An aspartate on one of the target's strands sits at the edge of this site, where the starting nanobody (a VHH) meets it with CDR2. The target is a secretion system C-terminal sorting domain-containing protein from Chryseobacterium, possibly just one domain of it. All the structures and outcomes here are computed, and none has been measured.

Target sequence: MNTVNQTDILIYPNPVKSILNVKNVSKKAKYTIYSAAGQVISSGVILNNKIDVSRLINGLYVIDIDDVQGTAQRKFIKE

Starting nanobody: QVQLVESGGGLVQAGGSLRLSCAASGRTDSIARMGWFRQAPGKERESVAAISIVIGRAHYADSVKGRFTISRDNSKNTVYLQMNSLKPEDTAVYYCAARKRFNYKPLDHYDYWGQGTQVTVSS

Modelled complex:
Amino acid sequence: MNTVNQTDILIYPNPVKSILNVKNVSKKAKYTIYSAAGQVISSGVILNNKIDVSRLINGLYVIDIDDVQGTAQRKFIKE
Amino acid sequence: QVQLVESGGGLVQAGGSLRLSCAASGRTDSIARMGWFRQAPGKERESVAAISIVIGRAHYADSVKGRFTISRDNSKNTVYLQMNSLKPEDTAVYYCAARKRFNYKPLDHYDYWGQGTQVTVSS
């Protein structure tokens, strides 16, 4: 398995209000957001290095990023 | 809890094929990713292939790309590793592993591991 280095993929801001930026991904990268309870909240393609999280309720989430070169997982706080 | 049971290992001639299966049971709706790892005697365990359960995209180590295929059944409780064009260098114990959707552990951590199945490729 080719895994993208954890330090290469960045998400910001954290905490986030509306738009989660995702740095160092290809245009083919996809994501899945899970709640703290493990429920799938959303998934899709990462367009223009941004994910609209404005409709999430406040709390702790995990984002799984699946790119052609590998995968990464990051935690973020929605406020 | 999730339990993983591998099967399909065995002895095969170089150039041959094998299909490994990993049956998952228990709280399988908590799994984000499943993968195959292998460990040859005297070597560190290495990743072979993985699949994201929700997205379904497969990833492969360079050494097996084009020869191995990871897939899932319709229930998504079983993953397979189709191994074609096998080489003696593929000889190893193959392990199935699964990562939970939410945990605070490092990103390369897999939460559940099978007992392993031996694959031996003779020249």

Numbering runs sequentially along each chain, with no antibody scheme. Each variant is compared with the parent, meaning the best design so far.

A32V enlarges a CDR1 alanine that rests against the target's Tyr34. The variant comes out far behind in the prediction, with no reliable binding pose. The likely reason is that a methyl group fits beside the ring and a branched side chain crowds it.

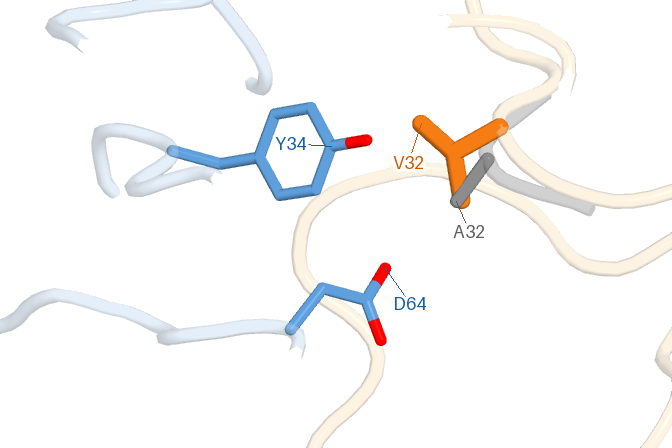
A32V laid onto the parent's pose near the target's Tyr34 and Asp64, with the old side chain gray, the new one orange and target residues blue. These views use one predicted model apiece and draw its polar contacts as dashes; some don't hold up in repeat predictions, and the text doesn't count them.

F102S replaces the CDR3 phenylalanine lying on the target's Ala36, Leu60 and Val62. Predicted affinity is much lower, and the model cannot place the nanobody with confidence. Serine is small and polar, so it probably leaves this hydrophobic patch uncovered.

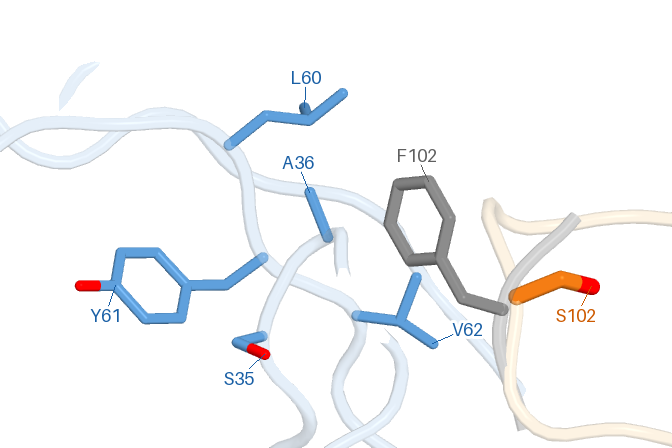
F102S laid onto the parent's pose, with the target's Ala36, Leu60 and Val62.

In CDR2, I55D swaps out an isoleucine that leans on the target's Lys30. This variant underperforms badly in silico and yields no convincing complex. An acid beside a lysine sounds attractive, but isoleucine presumably uses the lysine's hydrocarbon stem, and the new charge may also be repelled by the target's nearby Asp66.

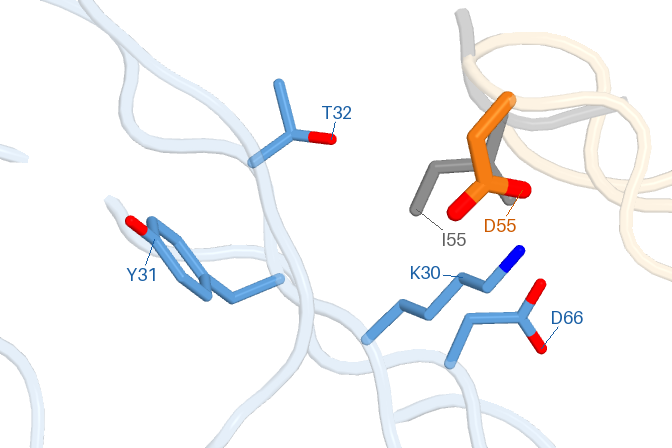
I55D with the target's Lys30, Thr32 and Asp66.

R33I changes the CDR1 arginine that forms a salt bridge with the target's Asp64 and touches Thr71. It comes out behind in the prediction, again without a dependable pose. Isoleucine cannot pair with a carboxylate, which plausibly explains the loss.

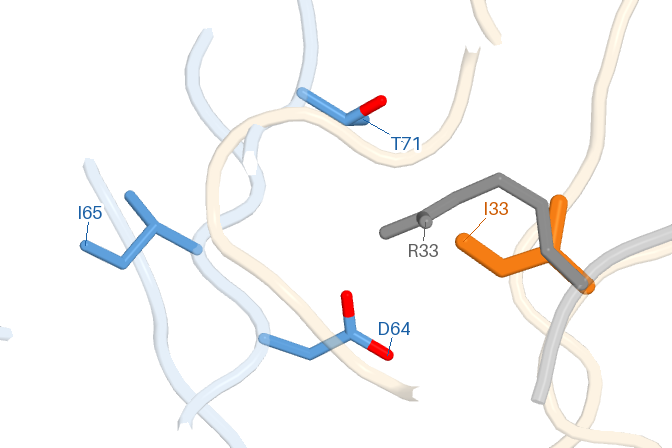
R33I laid onto the parent's pose, with the target's Asp64 and Thr71.

K100L alters a CDR3 lysine that only grazes the target's Gln73. Predicted affinity is higher, so this becomes the parent. Leucine makes just as little contact, but the pose shifts and the binder's Leu107 comes to rest on the target's Thr71. The benefit may be indirect, since the contacts at position 100 do not explain it.

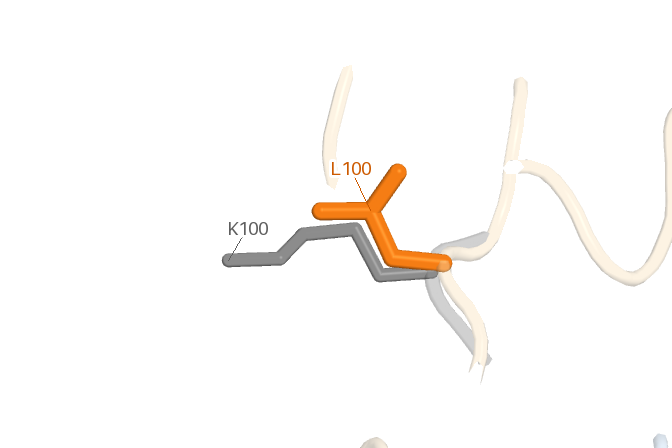
K100L with the old binder laid onto the new pose and no target residue close enough to draw.

R57F replaces a CDR2 arginine that hydrogen bonds to the backbone of the target's Lys28 and Asp66, forms a salt bridge with Asp66, and lies against the similarly charged Lys30. The variant falls far behind in the prediction, and no trustworthy pose emerges. Phenylalanine removes the possible repulsion, but it likely fails by putting a bulky ring without hydrogen bond donors into a polar spot.

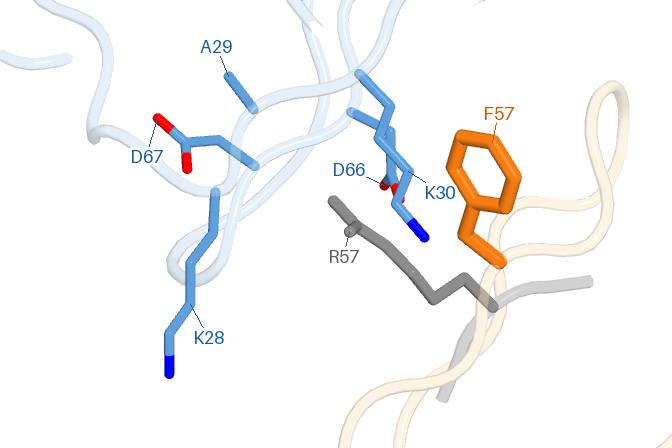
R57F with the target's Lys28, Lys30 and Asp66.

Nearby in CDR2, H59K substitutes a histidine that hydrogen bonds to the target's Asp66 and contacts Val68. Predicted affinity drops sharply, and the docking becomes uncertain. Lysine could in principle pair with the aspartate, so the compact ring's shape and bonding geometry probably matter more than positive charge.

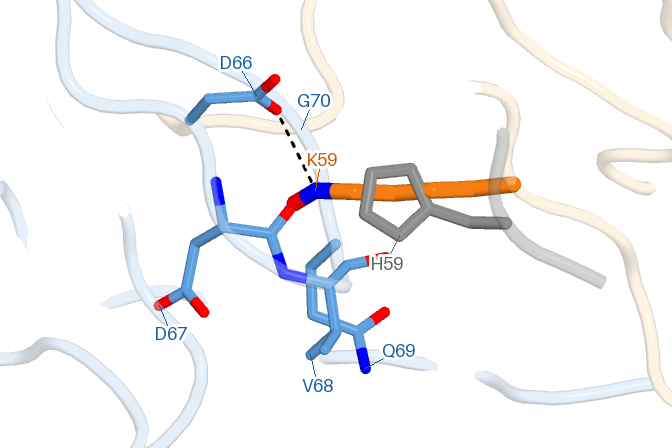
H59K with the target's Asp66, Asp67 and Val68.

S52N lengthens a CDR2 serine that, in the current parent, hardly reaches the target's Asp66. It outperforms the parent in silico and is carried forward. Asparagine hydrogen bonds to Asp66, probably helped by its extra reach. The pose also shifts: the binder's Arg33 trades bonds to the backbone of the target's Asp67, Val68 and Gly70 for a renewed salt bridge with Asp64. The binder's Ala32 returns to Tyr34, and its Arg57 settles against Asp66.

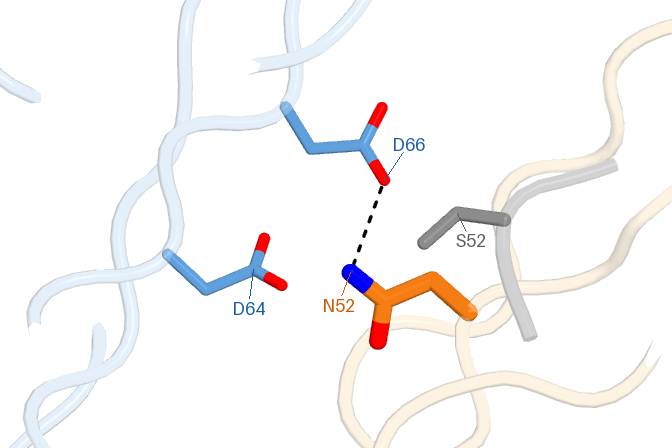
S52N with the target's Asp64 and Asp66.

Y104E puts an acid in place of a CDR3 tyrosine touching the target's Leu60 and Lys75. Predicted affinity is about the same, and the parent stays. Glutamate keeps the Lys75 contact but loses Leu60, while the binder's Phe102 slips off the target's Tyr61. A favorable charge near the lysine may offset the lost packing, or the ring may simply contribute little.

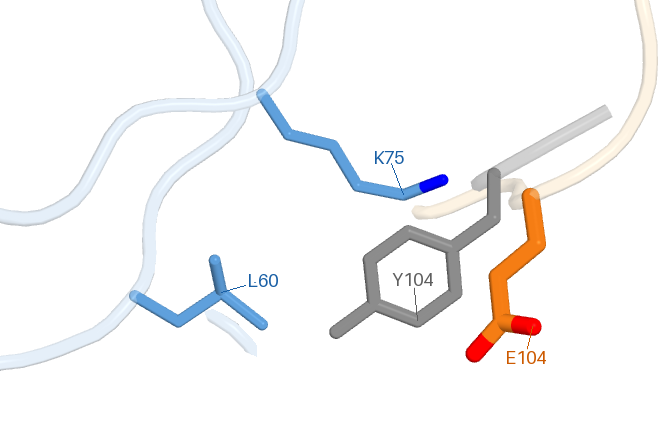
Y104E with the target's Leu60 and Lys75.

I55L moves the branch point of the isoleucine, which now touches the target's Lys30 and Asp66. The variant comes out ahead in the prediction and becomes the parent. Leucine keeps only the Lys30 contact, and the binder's Arg33 now lies against Asp66. In CDR3, Arg99 moves its hydrogen bond from the target's Gln73 to Thr71, and the Leu100 backbone bonds to Gln73. Given the aspartate result, this position seems to favor a hydrophobic side chain, with leucine perhaps leaving more room around Asp66.

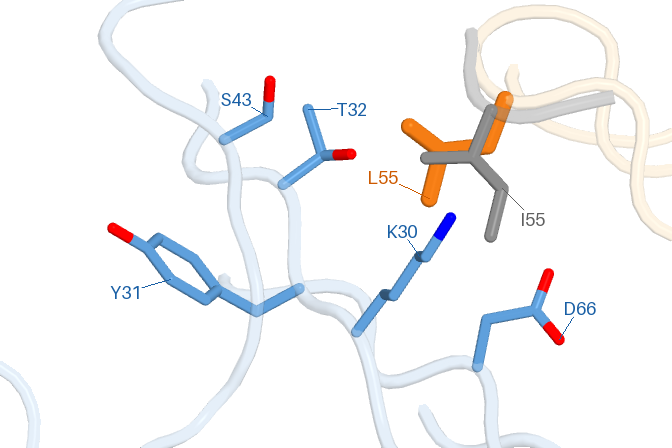
I55L with the target's Lys30, Thr32 and Asp66.

N52L replaces the asparagine that hydrogen bonds to the target's Asp66. It underperforms by a wide margin in silico, with no credible pose. Leucine is similar in size but cannot donate a hydrogen bond, so the polar amide is probably what makes asparagine fit.

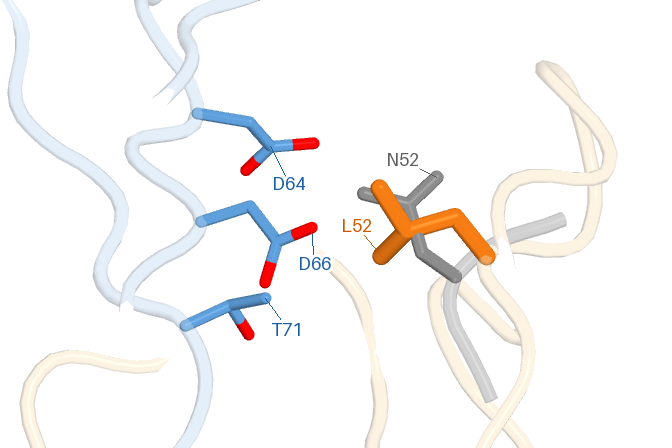
N52L with the target's Asp64, Asp66 and Thr71.

N103Q adds a methylene to a CDR3 asparagine that just brushes the target's Lys75. Predicted affinity is lower. Glutamine makes only glancing contact with the target's Val62 and Gln73. Neighboring contacts reshuffle, with the binder's Arg99 switching back to Gln73 and its Leu107 leaving the target's Arg74, but none of this clearly accounts for the decline.

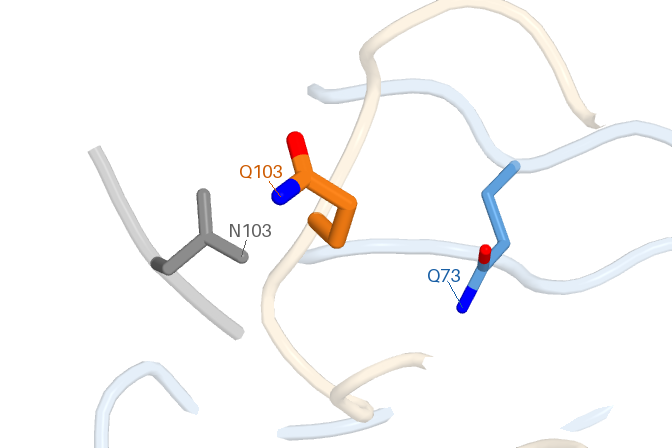
N103Q with the old binder laid onto the new pose, beside the target's Gln73.

L107S exchanges a CDR3 leucine lying across the target's Gln73, Arg74 and Lys75 for a small polar residue. This one comes out ahead in the prediction and takes over as parent. Serine touches the target's Asn5 and hydrogen bonds to Gln73 and to both the side chain and backbone of Thr71. The binder's Tyr104 gains contact with Val62, although its Leu100 loses the backbone bond to Gln73. This polar stretch of strand probably suits a hydrogen bonding partner better than a greasy one.

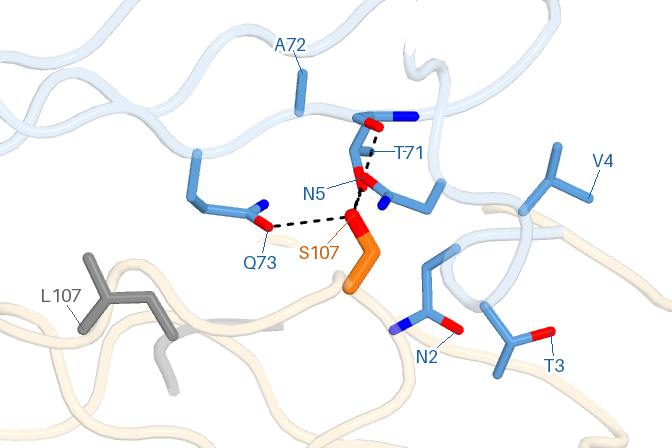
L107S with the old binder laid onto the new pose, showing the target's Asn5, Thr71 and Gln73.

S107D adds a charge at that serine, which engages the target's Asn5, Thr71 and Gln73. The variant is roughly level with the parent in silico, so serine stays. Aspartate instead touches Ala72, bonds to the Gln73 backbone and forms a salt bridge with Arg74, while the binder's Phe102 and Tyr104 lose some packing. One set of polar contacts seems to substitute for another.

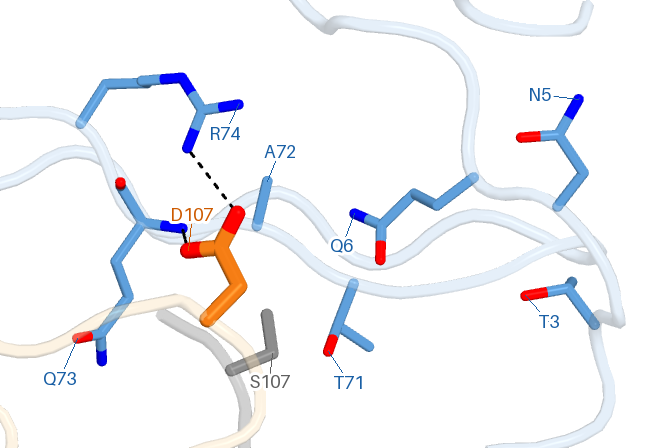
S107D with the target's Thr71, Ala72, Gln73 and Arg74.

R57N shortens and neutralizes the arginine that bonds to the target's Asp66 and the Lys28 backbone, close to Lys30. Predicted affinity is essentially unchanged, and the parent keeps arginine. Asparagine still touches and hydrogen bonds to Asp66, giving up the salt bridge and backbone bonds but also the like charge beside Lys30. Together with the phenylalanine result, this suggests that a hydrogen bond donor matters here and the charge is optional.

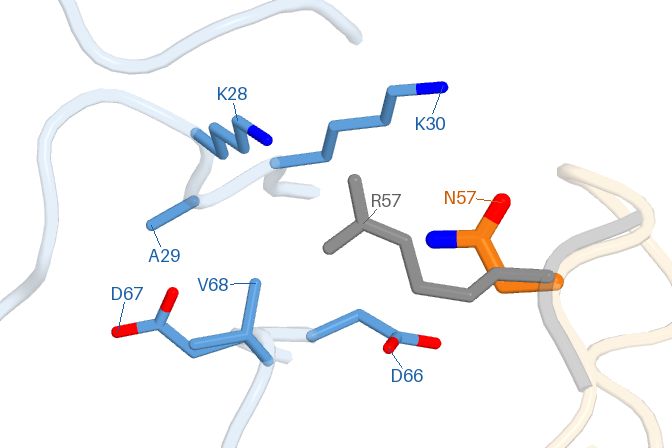
R57N with the target's Lys28, Lys30 and Asp66.

S107T adds a methyl group to the serine that touches the target's Asn5 and bonds to Thr71 and Gln73. The two come out about even in the prediction, and serine is retained. Threonine preserves those interactions and adds a hydrogen bond to Asn5, so the shared hydroxyl apparently does most of the work.

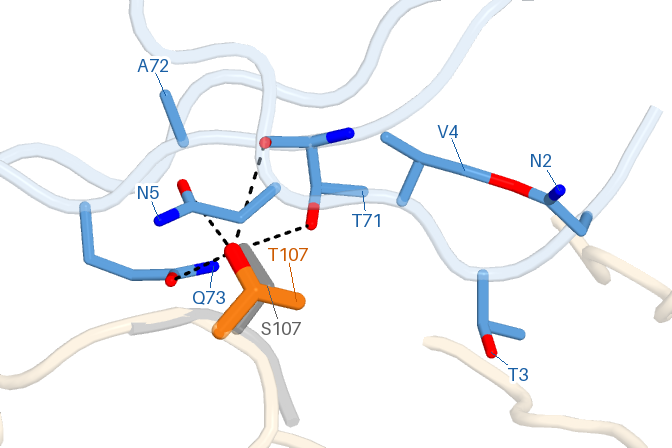
S107T with the target's Asn5, Thr71 and Gln73.

The best design overall carries K100L, S52N, I55L and L107S. It comes out far ahead of the starting nanobody in the prediction, with a confidently modelled interface.

Final nanobody: QVQLVESGGGLVQAGGSLRLSCAASGRTDSIARMGWFRQAPGKERESVAAINIVLGRAHYADSVKGRFTISRDNSKNTVYLQMNSLKPEDTAVYYCAARLRFNYKPSDHYDYWGQGTQVTVSS

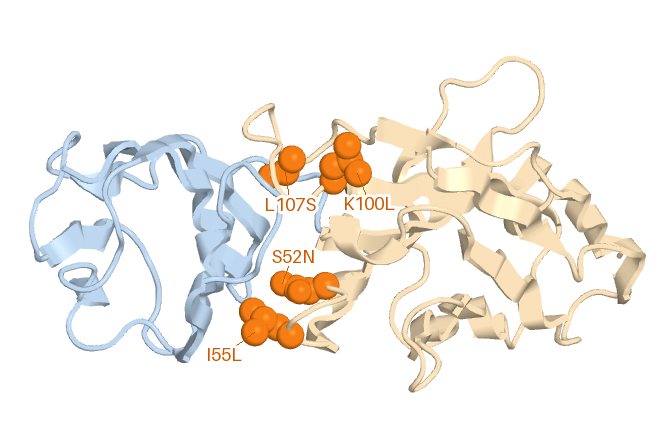
The final complex, with the target pale blue, the binder pale orange and the side chains that differ from the start as orange spheres.

For this target, the predictions favor a binder that surrounds Asp64 and Asp66 with well-placed hydrogen bond donors. On the nanobody, that means arginine at 33, asparagine at 52, histidine at 59, and arginine or asparagine at 57. They also favor nonpolar packing on either side: a small Ala32 against the target's Tyr34, Leu55 along its Lys30, and Phe102 over its Ala36, Leu60 and Val62. Binder position 107 does best with a short polar side chain facing the target's strand from Thr71 to Arg74, where serine, threonine and aspartate fare alike. Position 104 tolerates tyrosine or glutamate, while Leu100 and Asn103 are preferred for reasons the contacts leave unclear.

The substitutions to avoid, by these predictions, are hydrophobic residues in place of the donors at 33, 52 and 57, lysine at 59, an acid at 55, added bulk at 32, and a small polar residue in place of the ring at 102.